The target is a BMC domain-containing protein from Mycobacteriales.

Target sequence: MSEALGMIEVRGIASAVDAADAAVKSANVDVVGWKNVGSGIHAVFLRGDVGAVKAATDAAANSVGMLGSDLLVGVHVIARPHEDTQRLLDGYLGTAPAGRGKSA

Starting minibinder: SEEEIRKAAEILERAEGKSSKERIEITKEAVRFLRKKGMSALEIFFEIVEAVRENPKLKGISEREVFIAALQVLQE

Structure prediction before any mutation:
Amino acid sequence: MSEALGMIEVRGIASAVDAADAAVKSANVDVVGWKNVGSGIHAVFLRGDVGAVKAATDAAANSVGMLGSDLLVGVHVIARPHEDTQRLLDGYLGTAPAGRGKSA
Amino acid sequence: SEEEIRKAAEILERAEGKSSKERIEITKEAVRFLRKKGMSALEIFFEIVEAVRENPKLKGISEREVFIAALQVLQE
Repeated sequence: MSEALGMIEVRGIASAVDAADAAVKSANVDVVGWKNVGSGIHAVFLRGDVGAVKAATDAAANSVGMLGSDLLVGVHVIARPHEDTQRLLDGYLGTAPAGRGKSA
Repeated sequence: SEEEIRKAAEILERAEGKSSKERIEITKEAVRFLRKKGMSALEIFFEIVEAVRENPKLKGISEREVFIAALQVLQE
């Protein structure tokens, strides 16, 4: 797998929409997933060449930061993901958000 | 095997009371251990997430932290 992976974590669904919008407008990236992490946190996942993913995540972080100082939770960029990364991501995207029963 | 999962849980218990950054690093140790035993990153993710949800000593570790740890170990 040659495309980079970007991950932008934000607080609130409006922030996640803003992050995705800013990302795709700033660089040639695809939004390949969205995860409701729970506790109001959402993760947006990007794929594209490494330069585009870095630019998109920077733009998204800046845009979310302008909405509010505590809305950006984290940014992660993996320039050359392992070949198994997509399977791991798909597994994560398939897990349920908060609302599962109490853990044992 | 059950012994391998138990040993991984012992590693994860060291994350109790740590910061998120430290919990991720400790979780990466457990991920590395299980990968050496032949488990795929996806299998490890689900096994650790299950353990975190069921074991009170591990409740400080979030699913997010497990995912990030597995993702980062794949990059090594």

Every structure and binding outcome here is computed, not measured.

We begin with p.Lys59Arg/p.Arg64Glu in the binder. Lys59, in a loop, has no lasting target contact, while Arg64, on helix 4, forms a salt bridge with target Glu9. The variant ranks far lower than its parent, the best design so far. It has no reliable pose, plausibly because two negative charges now face each other.

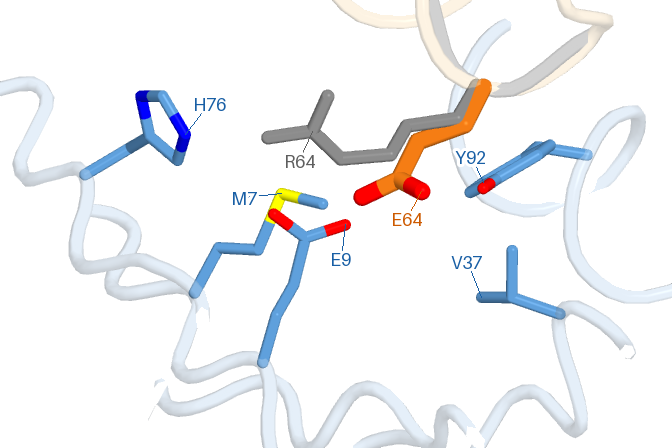
Binder p.Arg64Glu overlaid on the parent's pose near target Glu9 and Val37, with the old side chain gray, the new one orange and target residues blue. The close-ups each come from a single predicted structure, whose polar contacts are dashed; some don't hold up in repeat predictions, and the text doesn't count them.

Round two is p.Pro56His/p.Glu63Leu/p.Phe67Tyr. Pro56 makes no steady contact. On helix 4, Glu63 pairs with target Lys35 and hydrogen-bonds to Thr95, and Phe67 nestles among the target's Met7, Phe45, Leu88, Leu89 and Tyr92. We expect a much weaker binder. The model cannot place it, perhaps because leucine forfeits polar bonds or tyrosine pushes a hydroxyl into a greasy pocket.

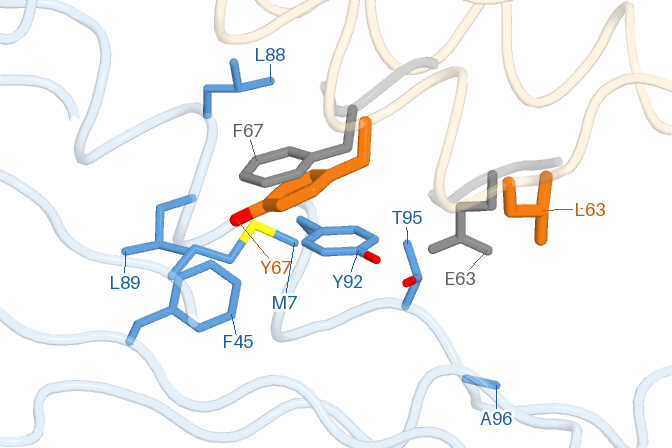
Binder p.Glu63Leu/p.Phe67Tyr overlaid on the parent's pose near target Phe45, Tyr92 and Thr95.

Next, p.Arg64Trp/p.Leu74Val replaces the arginine paired with target Glu9 and a helix 4 leucine resting on target His82 and Asp84. This ranks far lower. Val74 keeps those neighbors, and Trp64 hydrogen-bonds to Glu9 and reaches target Val37, Ala43, Phe45 and Tyr92. But binder Glu63 loses target Lys35 and Thr95, so the added packing may not repay the lost polar interactions.

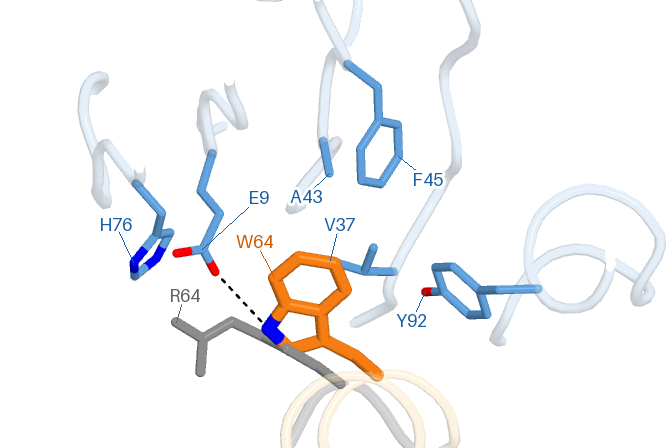
Binder p.Arg64Trp beside target Glu9, Val37 and Tyr92.

In p.Leu42Gly/p.Ile68Val/p.Leu74Val, the same leucine changes along with Leu42, which grazes target Arg87, Leu88 and Gly91, and Ile68, which brushes target Glu9 and His76. The combination is predicted to destabilize the complex greatly. No dependable pose emerges. Every side chain shrinks, and glycine may also loosen helix 3.

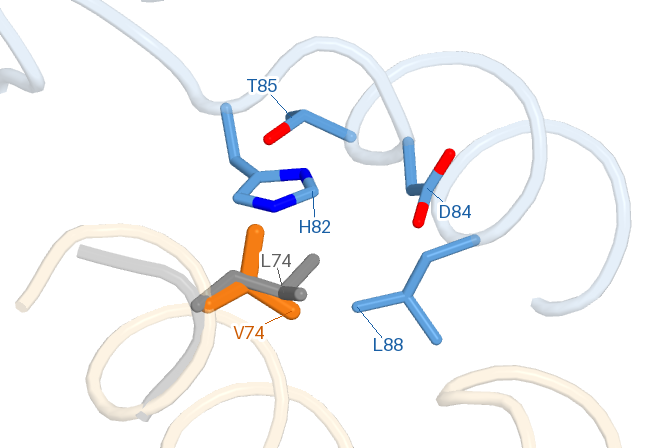
Binder p.Leu74Val overlaid on the parent's pose near target His82 and Asp84.

Round five, p.Ala70Gly/p.Gln75Lys, stays on helix 4, where Ala70 touches target Leu88 and Gln75 touches target Ile78. It ranks far below the parent. Its placement is uncertain, though losing a packing methyl group and making the helix more flexible could both hurt.

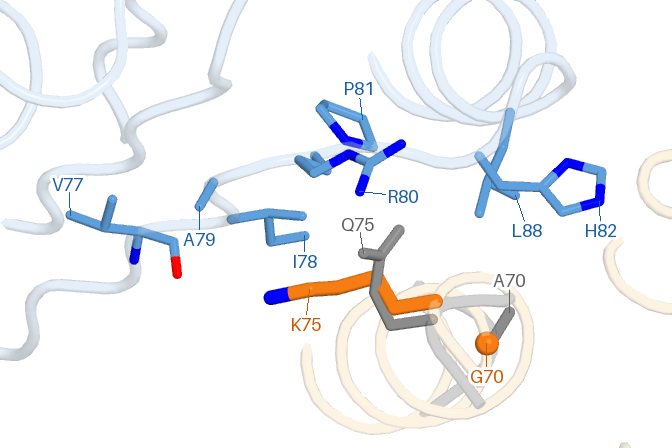
Binder p.Ala70Gly/p.Gln75Lys overlaid on the parent's pose near target Ile78 and Leu88.

With p.Phe45Ile/p.Phe67Trp we change the pocket phenylalanine and the binder's own Phe45, which lies on helix 3 against target Leu88, Tyr92 and Thr95. Much weaker binding is expected. There is no trustworthy pose, but tryptophan may overfill the pocket, and isoleucine lacks a flat ring.

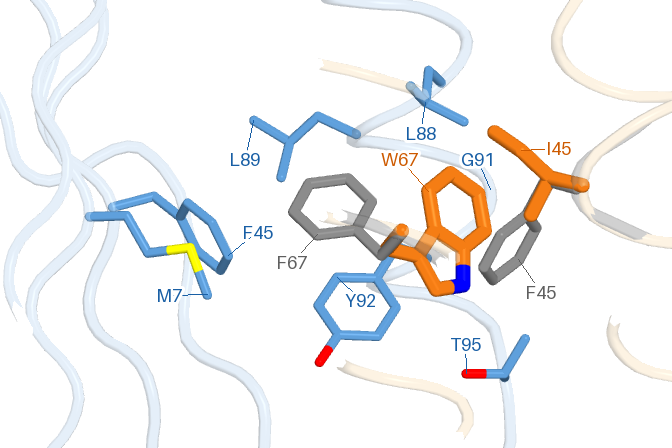
Binder p.Phe45Ile/p.Phe67Trp overlaid on the parent's pose near target Leu88 and Tyr92.

Round seven brings p.Glu4Asp/p.Phe46Gln/p.Arg53Pro. Glu4 has no regular target partner. On helix 3, Phe46 leans on target Gly91, and Arg53 sits against the like-charged target Arg100. The variant ranks higher and becomes the parent. None of the new residues holds a steady contact. Relief of repulsion or removal of an exposed ring might help, but the contacts cannot settle it.

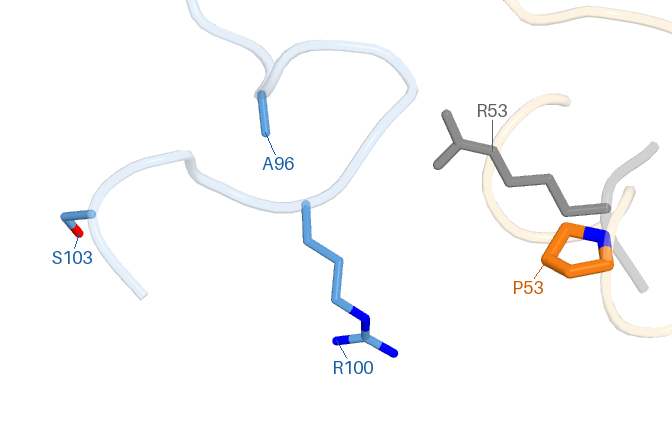
Binder p.Arg53Pro near target Ala96 and Arg100.

Then comes p.Leu42Lys/p.Gln75Asn, at residues now touching target Arg87 and Ile78, respectively. The pair is predicted to stabilize the complex and is carried forward. Lys42 still lies against Arg87. Asn75 keeps Ile78 and adds hydrogen bonds to target Thr85 and the His82 backbone, although binder Glu63 loses its salt bridge to target Lys35. The shorter amide seems well placed, but Lys42 may share the credit.

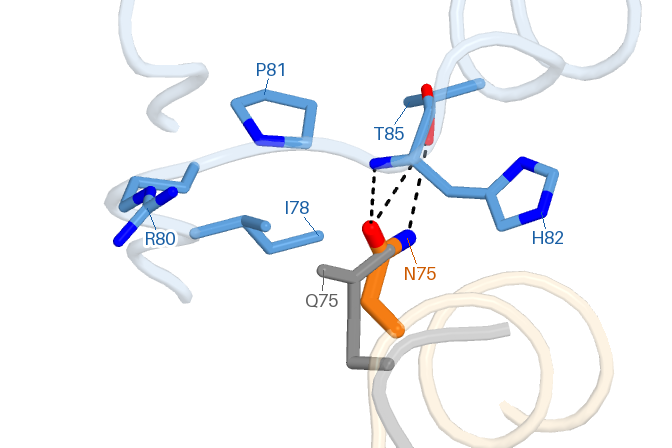
Binder p.Gln75Asn beside target Ile78, His82 and Thr85.

Round nine, p.Gln46Asp/p.Pro53Arg, revisits helix 3 positions that currently lack steady contacts. We expect a stronger binder, and it takes over as parent. Asp46 finds no lasting partner, while the restored Arg53 hydrogen-bonds to the backbone of target Gly99, despite Arg100 nearby. That bond, or removing proline from a helix, may help. Since both losing and regaining arginine accompany gains, position 46 could matter too.

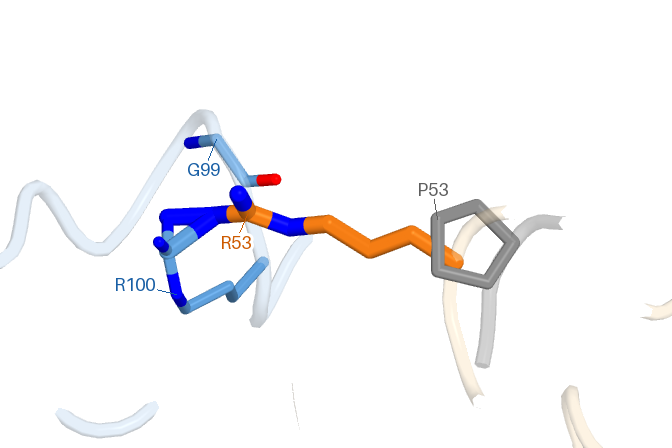
Binder p.Pro53Arg beside target Gly99 and Arg100.

In p.Arg35Tyr/p.Arg53Glu/p.Arg64Trp, the outgoing arginines respectively skim target His82, bond to Gly99, and pair with Glu9 while touching Val37. This ranks lower. Tyr35 still only skims, Glu53 has no steady partner, and Trp64 again trades the salt bridge for a hydrogen bond and wider packing. Binder Phe67 also loses target Met7, and binder Ile68 loses target His76, suggesting that the bulky ring disturbs its neighbors.

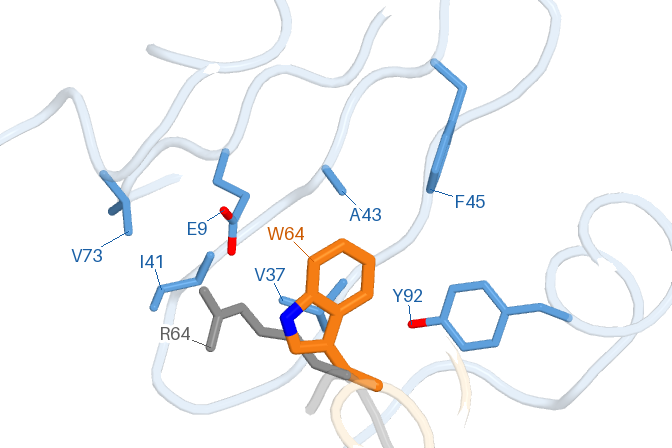
Binder p.Arg64Trp among target Glu9, Val37 and Phe45.

Round eleven is p.Arg35Met/p.Phe67Asp/p.Ala70Val. Arg35 is marginal, Phe67 fills the target's hydrophobic pocket, and Ala70 meets target Leu88. Severe destabilization is predicted. The model settles on no pose; burying a carboxylate is probably costly, and valine may crowd the alanine's niche.

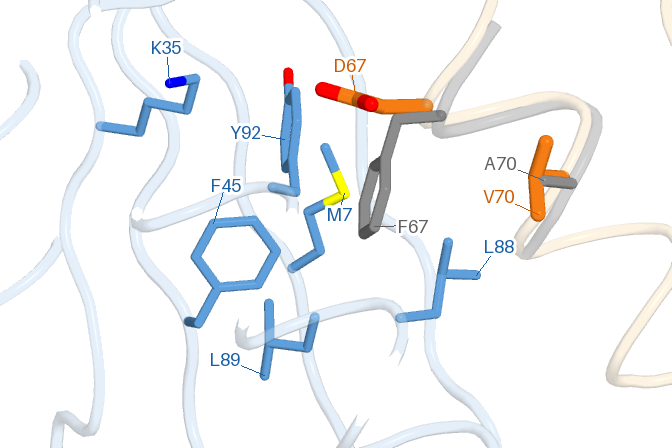
Binder p.Phe67Asp/p.Ala70Val overlaid on the parent's pose near target Met7, Phe45 and Leu88.

Now p.Phe67Tyr/p.Asn75Glu alters the pocket ring and the amide bonded to target His82 and Thr85. The ranking falls sharply. With no reliable pose, we can only infer that the hydroxyl fits poorly or that glutamate, unable to donate hydrogen bonds, cannot replace asparagine.

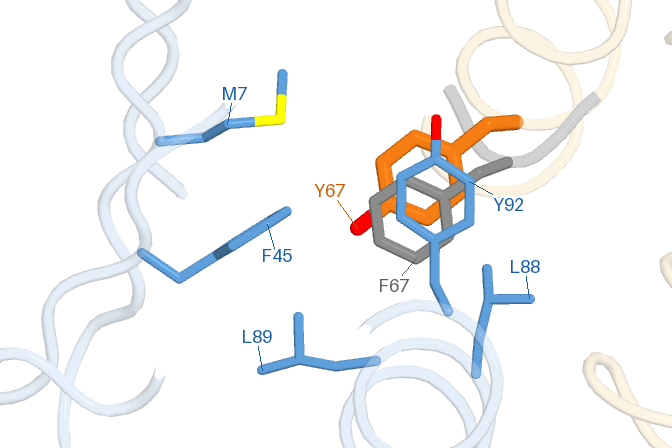
Binder p.Phe67Tyr near target Met7, Phe45 and Leu89.

In p.Ala9Val/p.Ala51Glu/p.Ile68Val, neither alanine has a steady target contact, while Ile68 rests on target His76. A weaker binder is expected. Val9 and Glu51 stay out of contact, and Val68 only grazes target Met7, Glu9 and His76. Binder Gln72 gains a hydrogen bond to His76, but thinner packing or effects on the binder's fold may outweigh it.

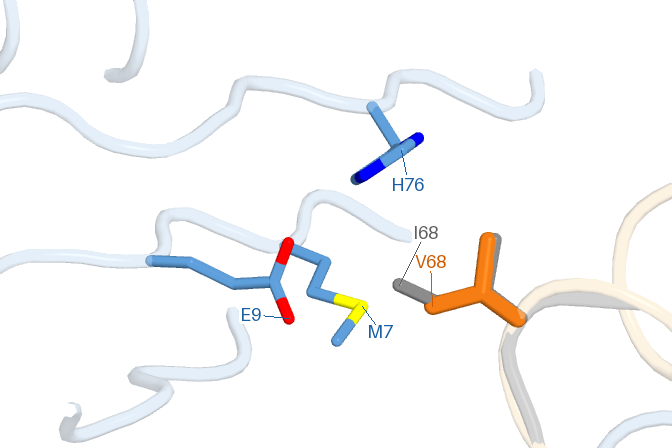
Binder p.Ile68Val near target Met7, Glu9 and His76.

Round fourteen, p.Phe45Trp/p.Arg64Leu/p.Phe67Trp, changes both rings that meet target Leu88 and Tyr92, plus the partner of target Glu9. It ranks far lower. No convincing pose appears, possibly because larger rings crowd the site while leucine leaves Glu9 unpaired.

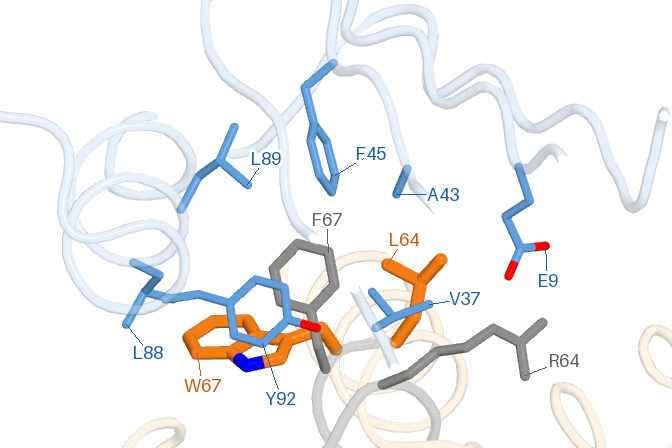
Binder p.Arg64Leu/p.Phe67Trp near target Glu9, Phe45 and Tyr92.

Next, p.Ala41Arg/p.Phe45Ile/p.Phe67Trp replaces those same rings and a helix 3 alanine that just reaches target Leu88. This is predicted to destabilize the complex heavily. Placement is again uncertain, echoing round six, so the ring mutations probably suffice without Arg41.

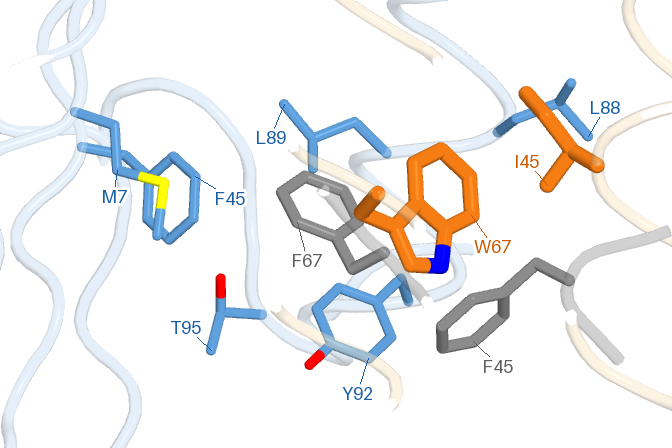
Binder p.Phe45Ile/p.Phe67Trp near target Leu88, Tyr92 and Thr95.

With p.Ala41Gln/p.Arg64Leu/p.Phe67Tyr, that alanine changes alongside the salt-bridging arginine and the pocket phenylalanine. Predicted binding is much weaker. The model offers no firm pose; a lost charge pair and a buried hydroxyl are both plausible causes.

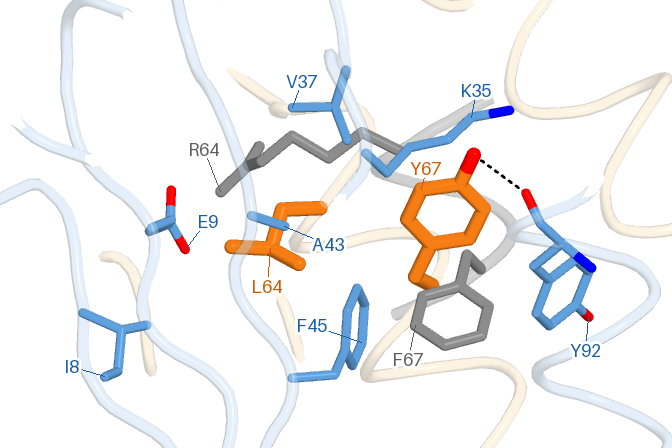
Binder p.Arg64Leu/p.Phe67Tyr near target Glu9, Val37 and Phe45.

Round seventeen is p.Arg53Gln/p.Glu63Trp. Arg53 bonds to target Gly99, and Glu63 lies against target Tyr92 and hydrogen-bonds to Thr95. The variant ranks far lower. Gln53 merely brushes target Lys102, Trp63 contacts target Lys35, Tyr92 and Arg100, and binder Ile68 slips off target His76. Bulk apparently cannot replace the lost hydrogen bonds.

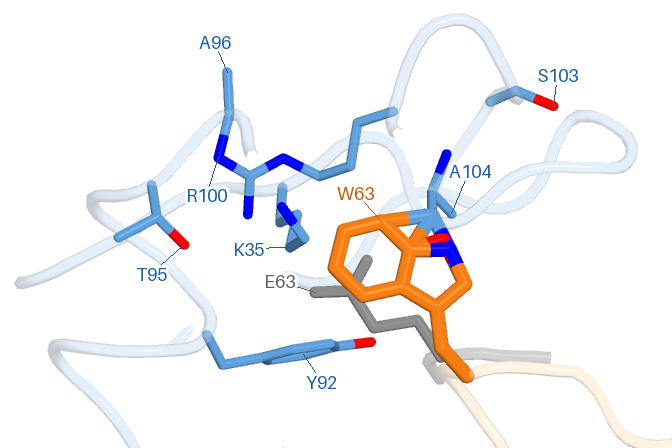
Binder p.Glu63Trp among target Lys35, Tyr92 and Arg100.

In p.Arg64Tyr/p.Phe67Met/p.Asn75Gln, the original residues supply the bridge to target Glu9, the pocket ring, and the bonds to target His82 and Thr85. We expect a far weaker binder. No pose is dependable, perhaps because tyrosine lacks the charge, methionine the shape, and glutamine the shorter reach.

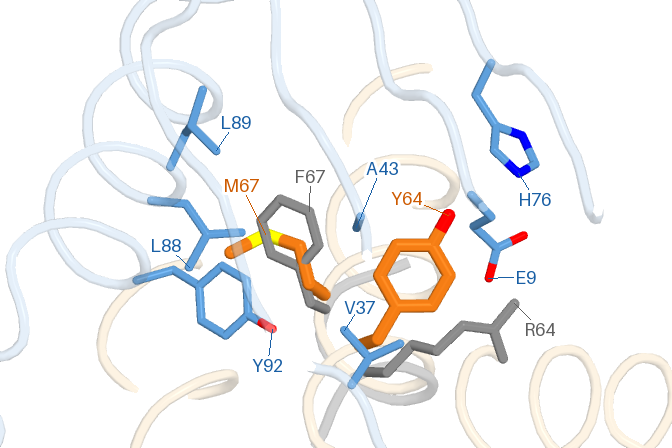
Binder p.Arg64Tyr/p.Phe67Met near target Glu9, Leu88 and Tyr92.

The best design is therefore round nine's, carrying p.Glu4Asp/p.Leu42Lys/p.Phe46Asp/p.Gln75Asn relative to the start. It ranks far above that start, with a confidently predicted interface.

Final sequence: SEEDIRKAAEILERAEGKSSKERIEITKEAVRFLRKKGMSAKEIFDEIVEAVRENPKLKGISEREVFIAALQVLNE

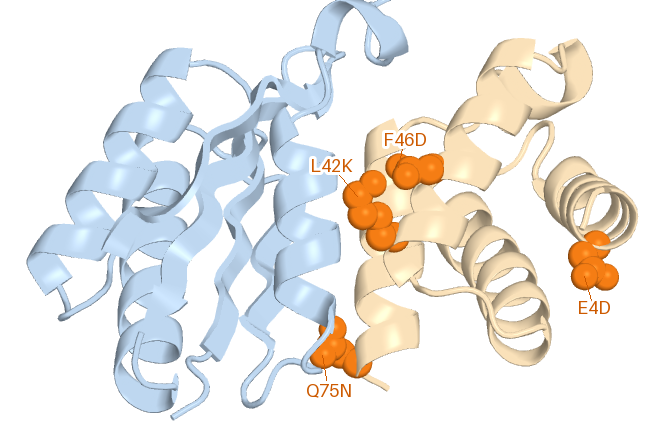
The final complex, with the target pale blue, the binder pale orange and side chains that differ from the start as orange spheres.

So what does this target want? Mutations always came in groups, so individual preferences remain inferences. The predictions favor a hydrophobic core on binder helices 3 and 4: Phe67 in the pocket between the target's strands and helix, Phe45 against target Leu88 and Tyr92, and a small Ala70 against Leu88. Around these, binder Ile68, Leu71 and Leu74 cover target His76, Ile78 and His82.

At the rim, they favor specific polar partners: binder Arg64 for target Glu9, Glu63 for Thr95, Asn75 for His82 and Thr85, and, less certainly, Arg53 for Gly99. Binder positions 42 and 46 accept charged side chains. The predictions argue against replacing either core phenylalanine, trading polar bonds at 63 or 64 for bulk, trimming the aliphatic side chains, and putting glycine in the contact helices.